Student: A phenylalanine on a strand, its backbone open to pairing with a partner, marks this site on a DUF4313 domain-containing protein from Bacillaceae.

The target is: MQIYFSPEFMNENAQVLNIVTDDNKPVGYMAFLMEETKKKMYVYGQLEEEGVYEDFKDLVKPYLQGLTKLKPGLEVFSYLTVGGKKIELEAKKKEEE

The starting minibinder, of 63 residues, is: NNLKFRWVSDNIFEIVEDGRVYDVTLSLDKKTGEASAKVNESSYSSKVRFLIRFLMFYYKKSQ

Structure prediction before any mutation:
Amino acid sequence: MQIYFSPEFMNENAQVLNIVTDDNKPVGYMAFLMEETKKKMYVYGQLEEEGVYEDFKDLVKPYLQGLTKLKPGLEVFSYLTVGGKKIELEAKKKEEE
Amino acid sequence: NNLKFRWVSDNIFEIVEDGRVYDVTLSLDKKTGEASAKVNESSYSSKVRFLIRFLMFYYKKSQ
């Protein structure tokens, strides 16, 4: 399957990259959050299915490596998953009634 | 925000904006450490130009 990064926004402190197919169907997300003063970066991402896992790694690895080389001493916390169940946050907002 | 990109190979990536395809070839001058980009089109949007510059910066660091 051919997949792409589709930038939601990008700057030096935060990036949100959608992952889409050739026809722009979303298949995952990736976010980079930089806490520069503490030299920490948090990387979150989720793929909806395993079919794109290998393409995801090839898409992401050079990008992540570039980010870590730009800021020496940066601690990286990576939370990348494939598959899983969507969790509905509305279950925690029962007070809406 | 119909802008998207992918790596085709180690030094080539593809940008797609509104169905238009741009092939971008990156190269690195090992003497100076400077990266450069060759694009198959002479005219492209500021969004594409920004993305090329952003990705070229990471390419240089990944080498």

How do they meet?

Tutor: Every structure and outcome here is computed, and none is measured. The binder's first strand pairs with the target, its Phe5 hydrogen-bonding backbone to backbone with the target's own Phe5. The binder's helix lies against target Met10 and a helical stretch from Tyr63 to Leu70.

Student: The first trial gives the binder tyrosine in place of both Arg6 and Phe54. The arginine rests on target Gln2 and Tyr4, the phenylalanine on Met10 and Tyr63. What happens?

Tutor: The calculation is indifferent, so the start remains the working design. Tyr6 keeps the same neighbors, while Tyr54 hydrogen-bonds to target Gln15 and the Asn11 backbone. Binder Glu14 loses its bond to target Tyr4, so gains and losses may cancel.

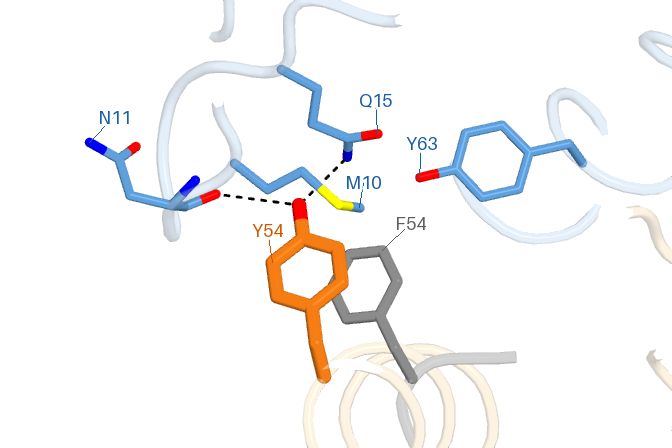
Tyrosine (new, orange) in place of binder Phe54 (old, gray), with target Met10, Asn11, Gln15 and Tyr63 in blue. Here and below, any dashes link polar atoms that lie close in one sampled model; only those that persist from model to model count as bonds in the text.

Student: What about tyrosine in place of binder Lys4? The lysine lies along target Tyr4, Ser6 and Val20, and hydrogen-bonds to Asn24 and the backbones of Thr21 and Asp22.

Tutor: That is disfavored by the calculation, and the binder cannot be placed reliably. A rigid ring probably cannot imitate a flexible chain whose charged tip donates hydrogen bonds to a loop.

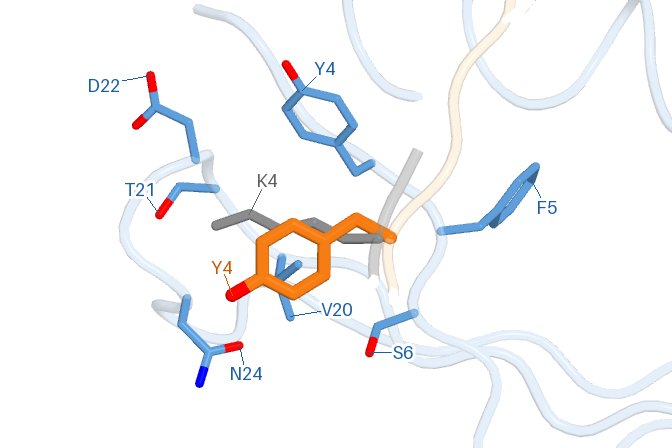
Tyrosine in place of binder Lys4, near target Tyr4, Val20, Thr21, Asp22 and Asn24.

Student: Next the binder takes phenylalanine in place of Trp7, which grazes target Leu59 and Pro62, and lysine in place of Ser43, a loop residue without lasting target contact.

Tutor: The calculation favors the pair, and both enter the working design. Phe7 settles against target Pro62 and Tyr63, while Lys43 finds no steady partner. The smaller ring may fit the target helix better, but neither substitution can be credited alone.

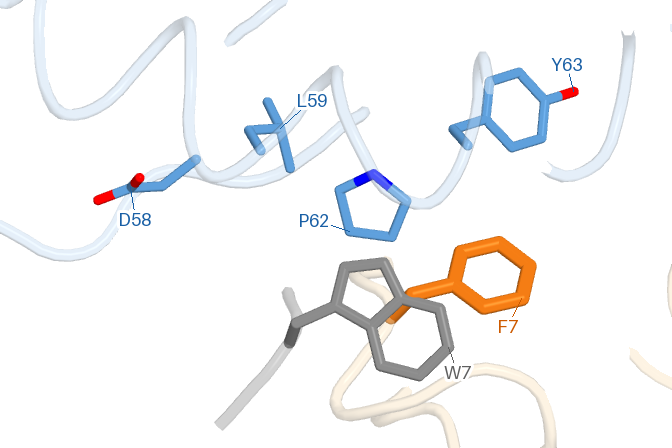
Phenylalanine in place of binder Trp7, with target Asp58, Leu59, Pro62 and Tyr63.

Student: And serine in place of binder Asn2, which brushes target Asn24, with histidine in place of Lys4, which bonds to that same loop?

Tutor: They are strongly disfavored, leaving no dependable model of the complex. Histidine is shorter than lysine and mostly uncharged, so it may miss the loop, though the serine could contribute.

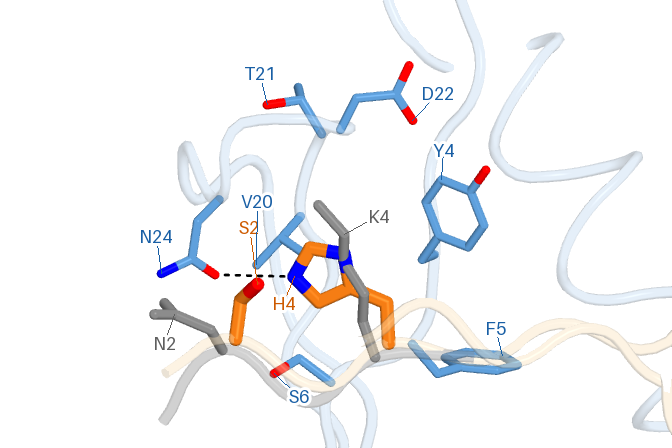
Histidine in place of binder Lys4 and serine in place of Asn2, near target Thr21, Asp22 and Asn24.

Student: Suppose the binder has isoleucine in place of Glu14, the hydrogen-bond partner of target Tyr4, and glutamine in place of Ser62, which skims target Gly66, Lys69 and Leu70.

Tutor: The result is about level, and neither is kept. Ile14 leaves the interface, Gln62 rests on target Gly66, and binder Arg6 gains a bond to target Gln2. The glutamate's bond appears dispensable, or at least replaceable.

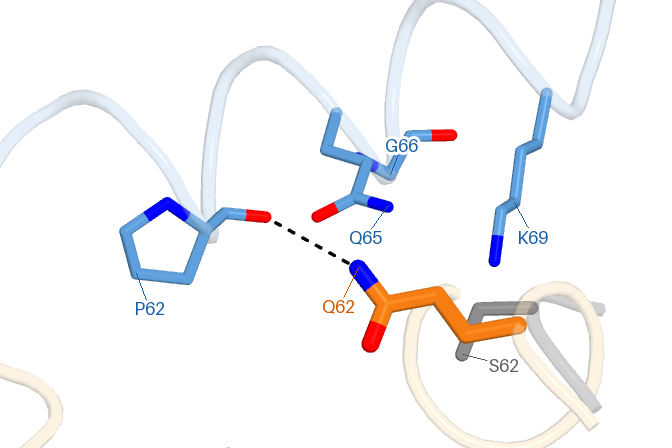
Glutamine in place of binder Ser62, with the old binder overlaid on the new pose, near target Gly66 and Lys69.

Student: Then comes isoleucine in place of binder Phe5, which touches target Phe5, Pro7 and Met10, with phenylalanine in place of Tyr58. That tyrosine bonds to the backbones of target Tyr63 and Leu67 and touches Gly66, Leu67 and Leu70.

Tutor: The calculation disfavors this heavily, and the docking becomes uncertain. The strand loses a ring and the helix a hydroxyl, and either loss could be responsible.

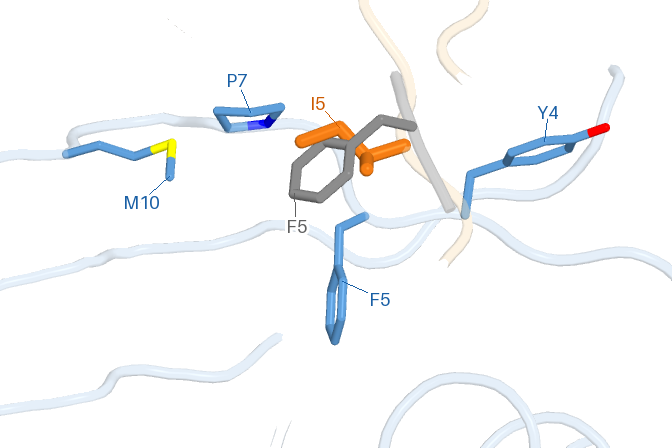
Isoleucine in place of binder Phe5, with target Tyr4, Phe5, Pro7 and Met10.

Student: How does leucine in place of binder Phe5 fare alone, facing those same target residues?

Tutor: It is disfavored. The backbone pairing survives, but the side-chain packing disappears, and binder Lys4 loses its hold on target Ser6 and Thr21. A broad aromatic ring seems to seat this strand in a way leucine cannot.

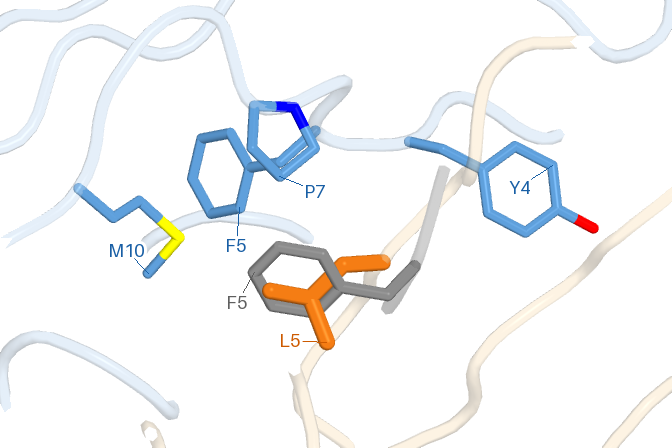
Leucine in place of binder Phe5, beside target Phe5, Pro7 and Met10.

Student: What of asparagine in place of binder Arg6, which lies over target Gln2 and Tyr4?

Tutor: The calculation disfavors it. Asn6 touches target Tyr4 and Leu59 but leaves Gln2, and binder Glu14 loses its bond to Tyr4. Arginine's length and charge may help organize this corner.

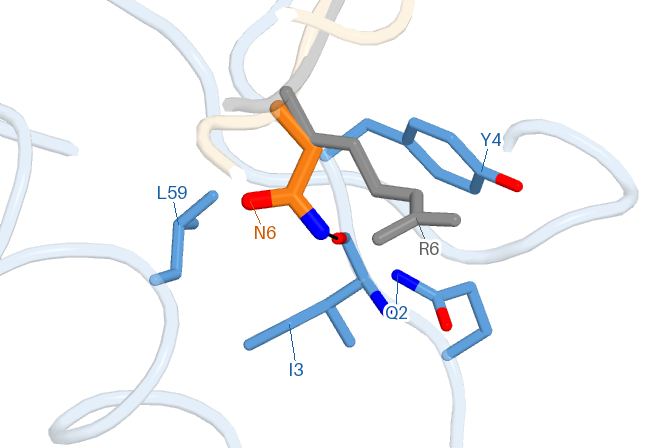
Asparagine in place of binder Arg6, with target Gln2, Ile3, Tyr4 and Leu59.

Student: On the binder's second strand, there is valine in place of Phe13, which has no stable contact with the target.

Tutor: This is strongly favored by the calculation and joins the working design. Val13 has no stable contact either, and binder Phe7 even loses target Pro62, so the contacts do not explain the gain. Valine suits strands and might improve the binder's own fold.

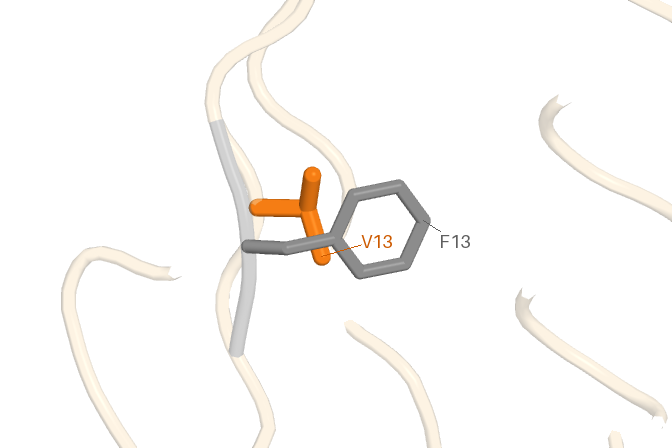
Valine in place of binder Phe13, with no target residue close enough to draw.

Student: And leucine in place of binder Tyr58? The tyrosine now bonds to the backbone of target Tyr63 and leans on Tyr63, Gly66 and Leu67.

Tutor: That trial is disfavored. Leucine still touches Tyr63 and Leu67 but gives up Gly66 and the hydrogen bond, suggesting that nonpolar contact alone falls short here.

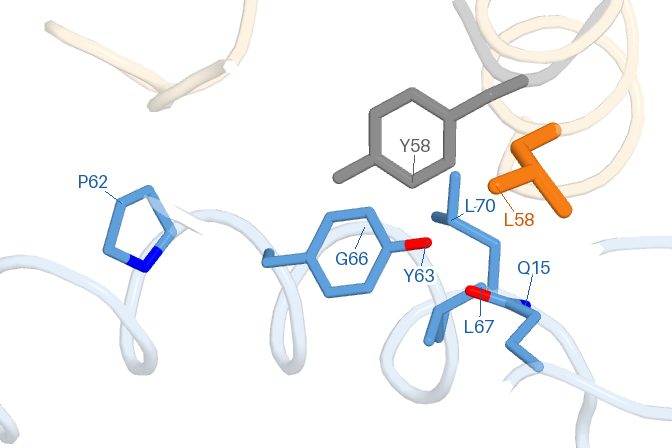
Leucine in place of binder Tyr58, near target Tyr63, Gly66, Leu67 and Leu70.

Student: Now the binder gets leucine in place of Val13 and serine in place of Lys43. Neither old residue steadily touches the target.

Tutor: The pair is disfavored by a wide margin. The new residues also stay off the target, yet binder Phe57 loses target Glu12 and binder Ser62 loses Gly66. An indirect effect on the binder's shape is plausible, though it cannot be assigned to one position.

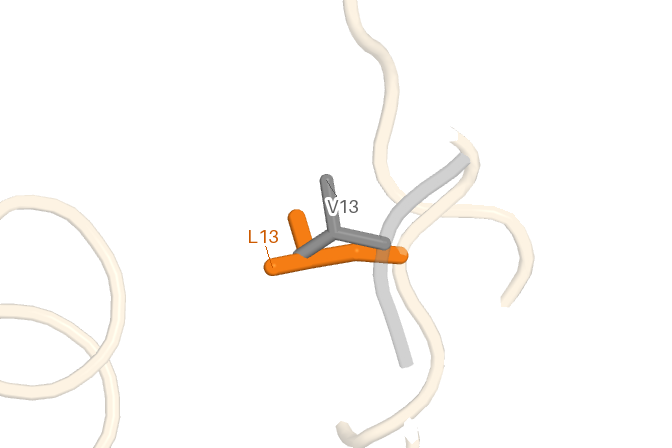
Leucine in place of binder Val13, with no target residue within drawing range.

Student: What follows from alanine in place of binder Glu14, bonded to target Tyr4, and leucine in place of Phe57, which rests on target Glu12?

Tutor: The calculation sees little difference, and the working design stands. Both contacts vanish, while binder Arg6 gains a bond to the backbone of target Ile3. The lost contacts are probably peripheral.

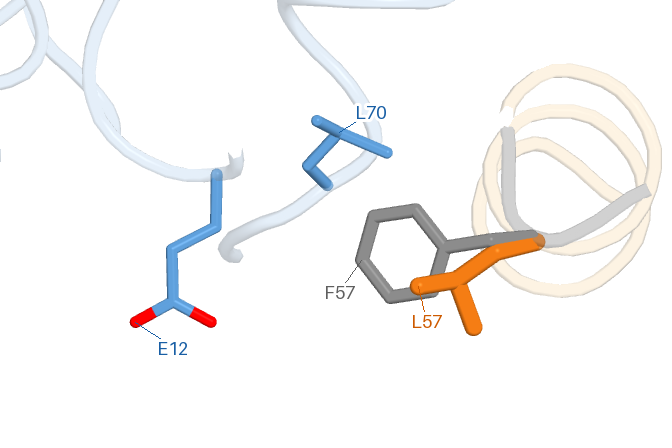
Leucine in place of binder Phe57, with target Glu12 and Leu70.

Student: How about lysine in place of binder Phe54, which now covers target Met10, Asn11 and Gln15?

Tutor: It is sharply disfavored. Lys54 touches Met10 and bonds to its backbone, but loses Asn11 and Gln15. A narrow, charged chain likely covers this patch poorly, whereas either phenylalanine or tyrosine can span it.

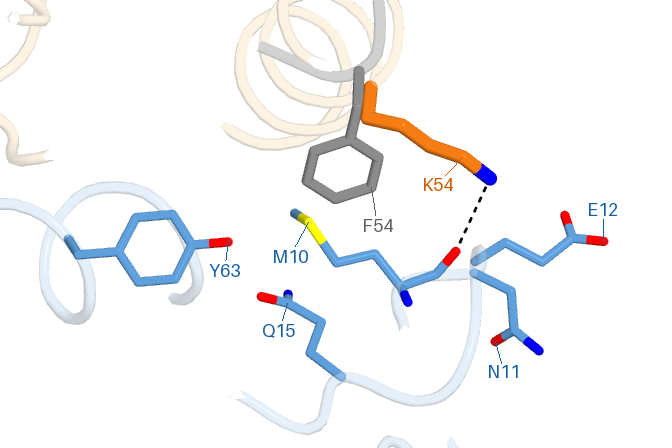
Lysine in place of binder Phe54, near target Met10, Asn11 and Gln15.

Student: Another trial puts leucine in place of binder Arg6, which bonds to target Gln2 and touches Tyr4, and histidine in place of Phe7, which meets target Tyr63.

Tutor: The calculation strongly disfavors them. Both keep their neighbors, but the Gln2 bond goes. Among other shifts, binder Phe5 loses target Met10 and binder Phe54 loses Gln15. The interface seems to reseat less well, through either substitution or both.

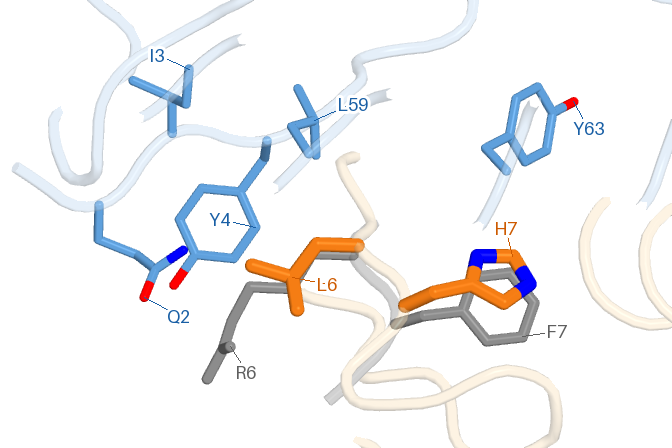
Leucine in place of binder Arg6 and histidine in place of Phe7, with target Gln2, Tyr4 and Tyr63.

Student: Consider phenylalanine in place of binder Tyr58, with its bond to the target's Tyr63 backbone, and tyrosine in place of Lys61, which lies against target Leu70.

Tutor: Together they are heavily disfavored. Phe58 retains target Tyr63 and Leu67 but loses the bond and Gly66, much as leucine does, and Tyr61 only grazes Leu70. This hints that the hydroxyl at 58 matters, without isolating it.

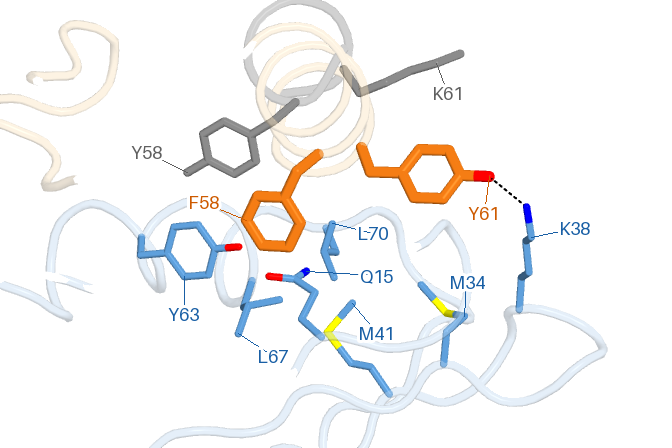
Phenylalanine in place of binder Tyr58 and tyrosine in place of Lys61, near target Tyr63, Leu67 and Leu70.

Student: And glutamate in place of binder Lys4, which still bonds to target Thr21, Asp22 and Asn24?

Tutor: It is strongly disfavored by the calculation, with no trustworthy arrangement of the two chains. Glutamate cannot donate those hydrogen bonds, and its negative charge probably sits badly near target Asp22 and Asp23.

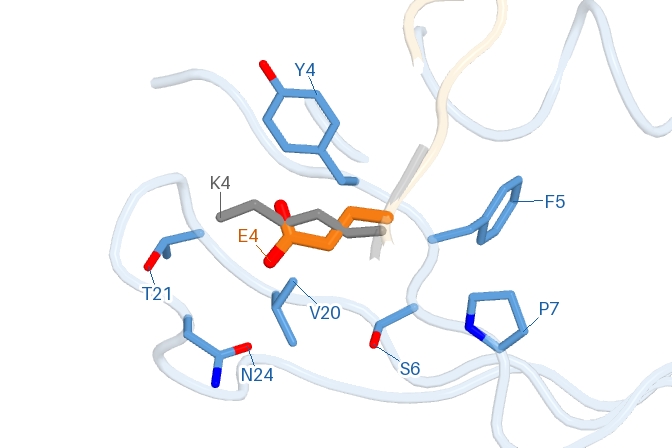
Glutamate in place of binder Lys4, with target Tyr4, Ser6, Val20, Thr21 and Asn24.

Student: What about glutamate in place of binder Arg53, a helix residue with no persistent target contact?

Tutor: It is neither favored nor disfavored, and is not carried forward. Glu53 also stays clear of the target, which may be why the charge reversal is tolerated.

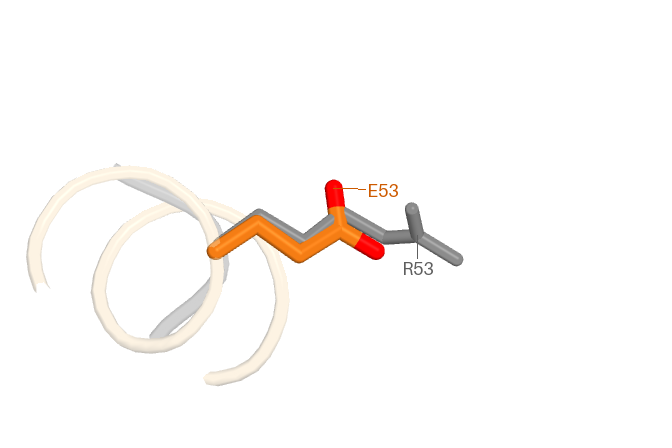
Glutamate in place of binder Arg53, with no target residue near enough to show.

Student: Take asparagine in place of binder Arg6, the partner of target Gln2 and Tyr4, together with aspartate in place of Ser62, which touches target Gly66.

Tutor: The calculation disfavors this by a large margin. Asn6 again trades target Gln2 for Leu59. Asp62 forms a salt bridge with target Lys71 but approaches the like-charged Glu36, and binder Tyr58 loses its hydrogen bond. Repulsion may add to the cost that asparagine shows alone.

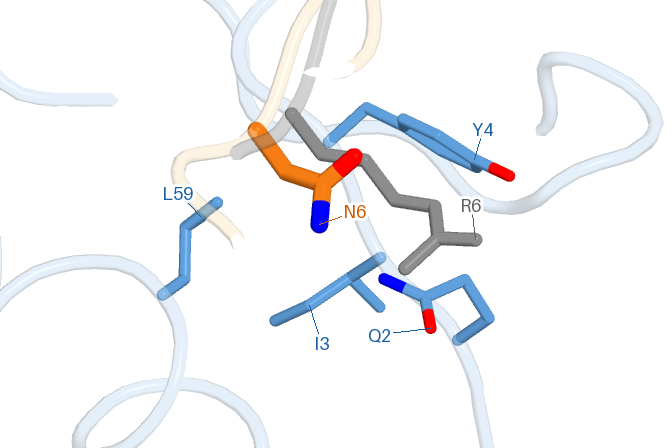
Asparagine in place of binder Arg6, beside target Gln2, Tyr4 and Leu59.

Student: Which design comes out best overall?

Tutor: The one with phenylalanine in place of Trp7, valine in place of Phe13 and lysine in place of Ser43. It is strongly favored over the start, and its interface is predicted with confidence.

Its sequence is: NNLKFRFVSDNIVEIVEDGRVYDVTLSLDKKTGEASAKVNESKYSSKVRFLIRFLMFYYKKSQ

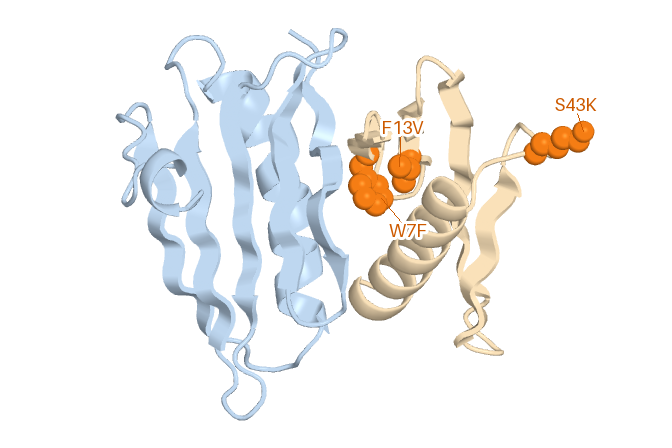
The final complex, with the target pale blue, the binder pale orange and side chains that differ from the start as orange spheres.

Student: So what does this target want from a binder?

Tutor: The predictions favor a paired strand with lysine at 4 reaching the target's acidic loop, phenylalanine at 5 over target Phe5, Pro7 and Met10, and a long side chain at 6, arginine or perhaps tyrosine, across target Gln2 and Tyr4. On the binder's helix, they favor an aromatic ring at 54 against target Met10 and tyrosine at 58 bonding to the target helix.

They also favor keeping binder Phe7 and Lys43, whose benefit appears only as a pair, and Val13, although it lies outside the interface. Binder positions 14, 53 and 57 look tolerant. They argue against replacing Lys4, giving up the rings at 5, 54 or 58, shortening the side chain at 6, and possibly placing a negative charge at 62.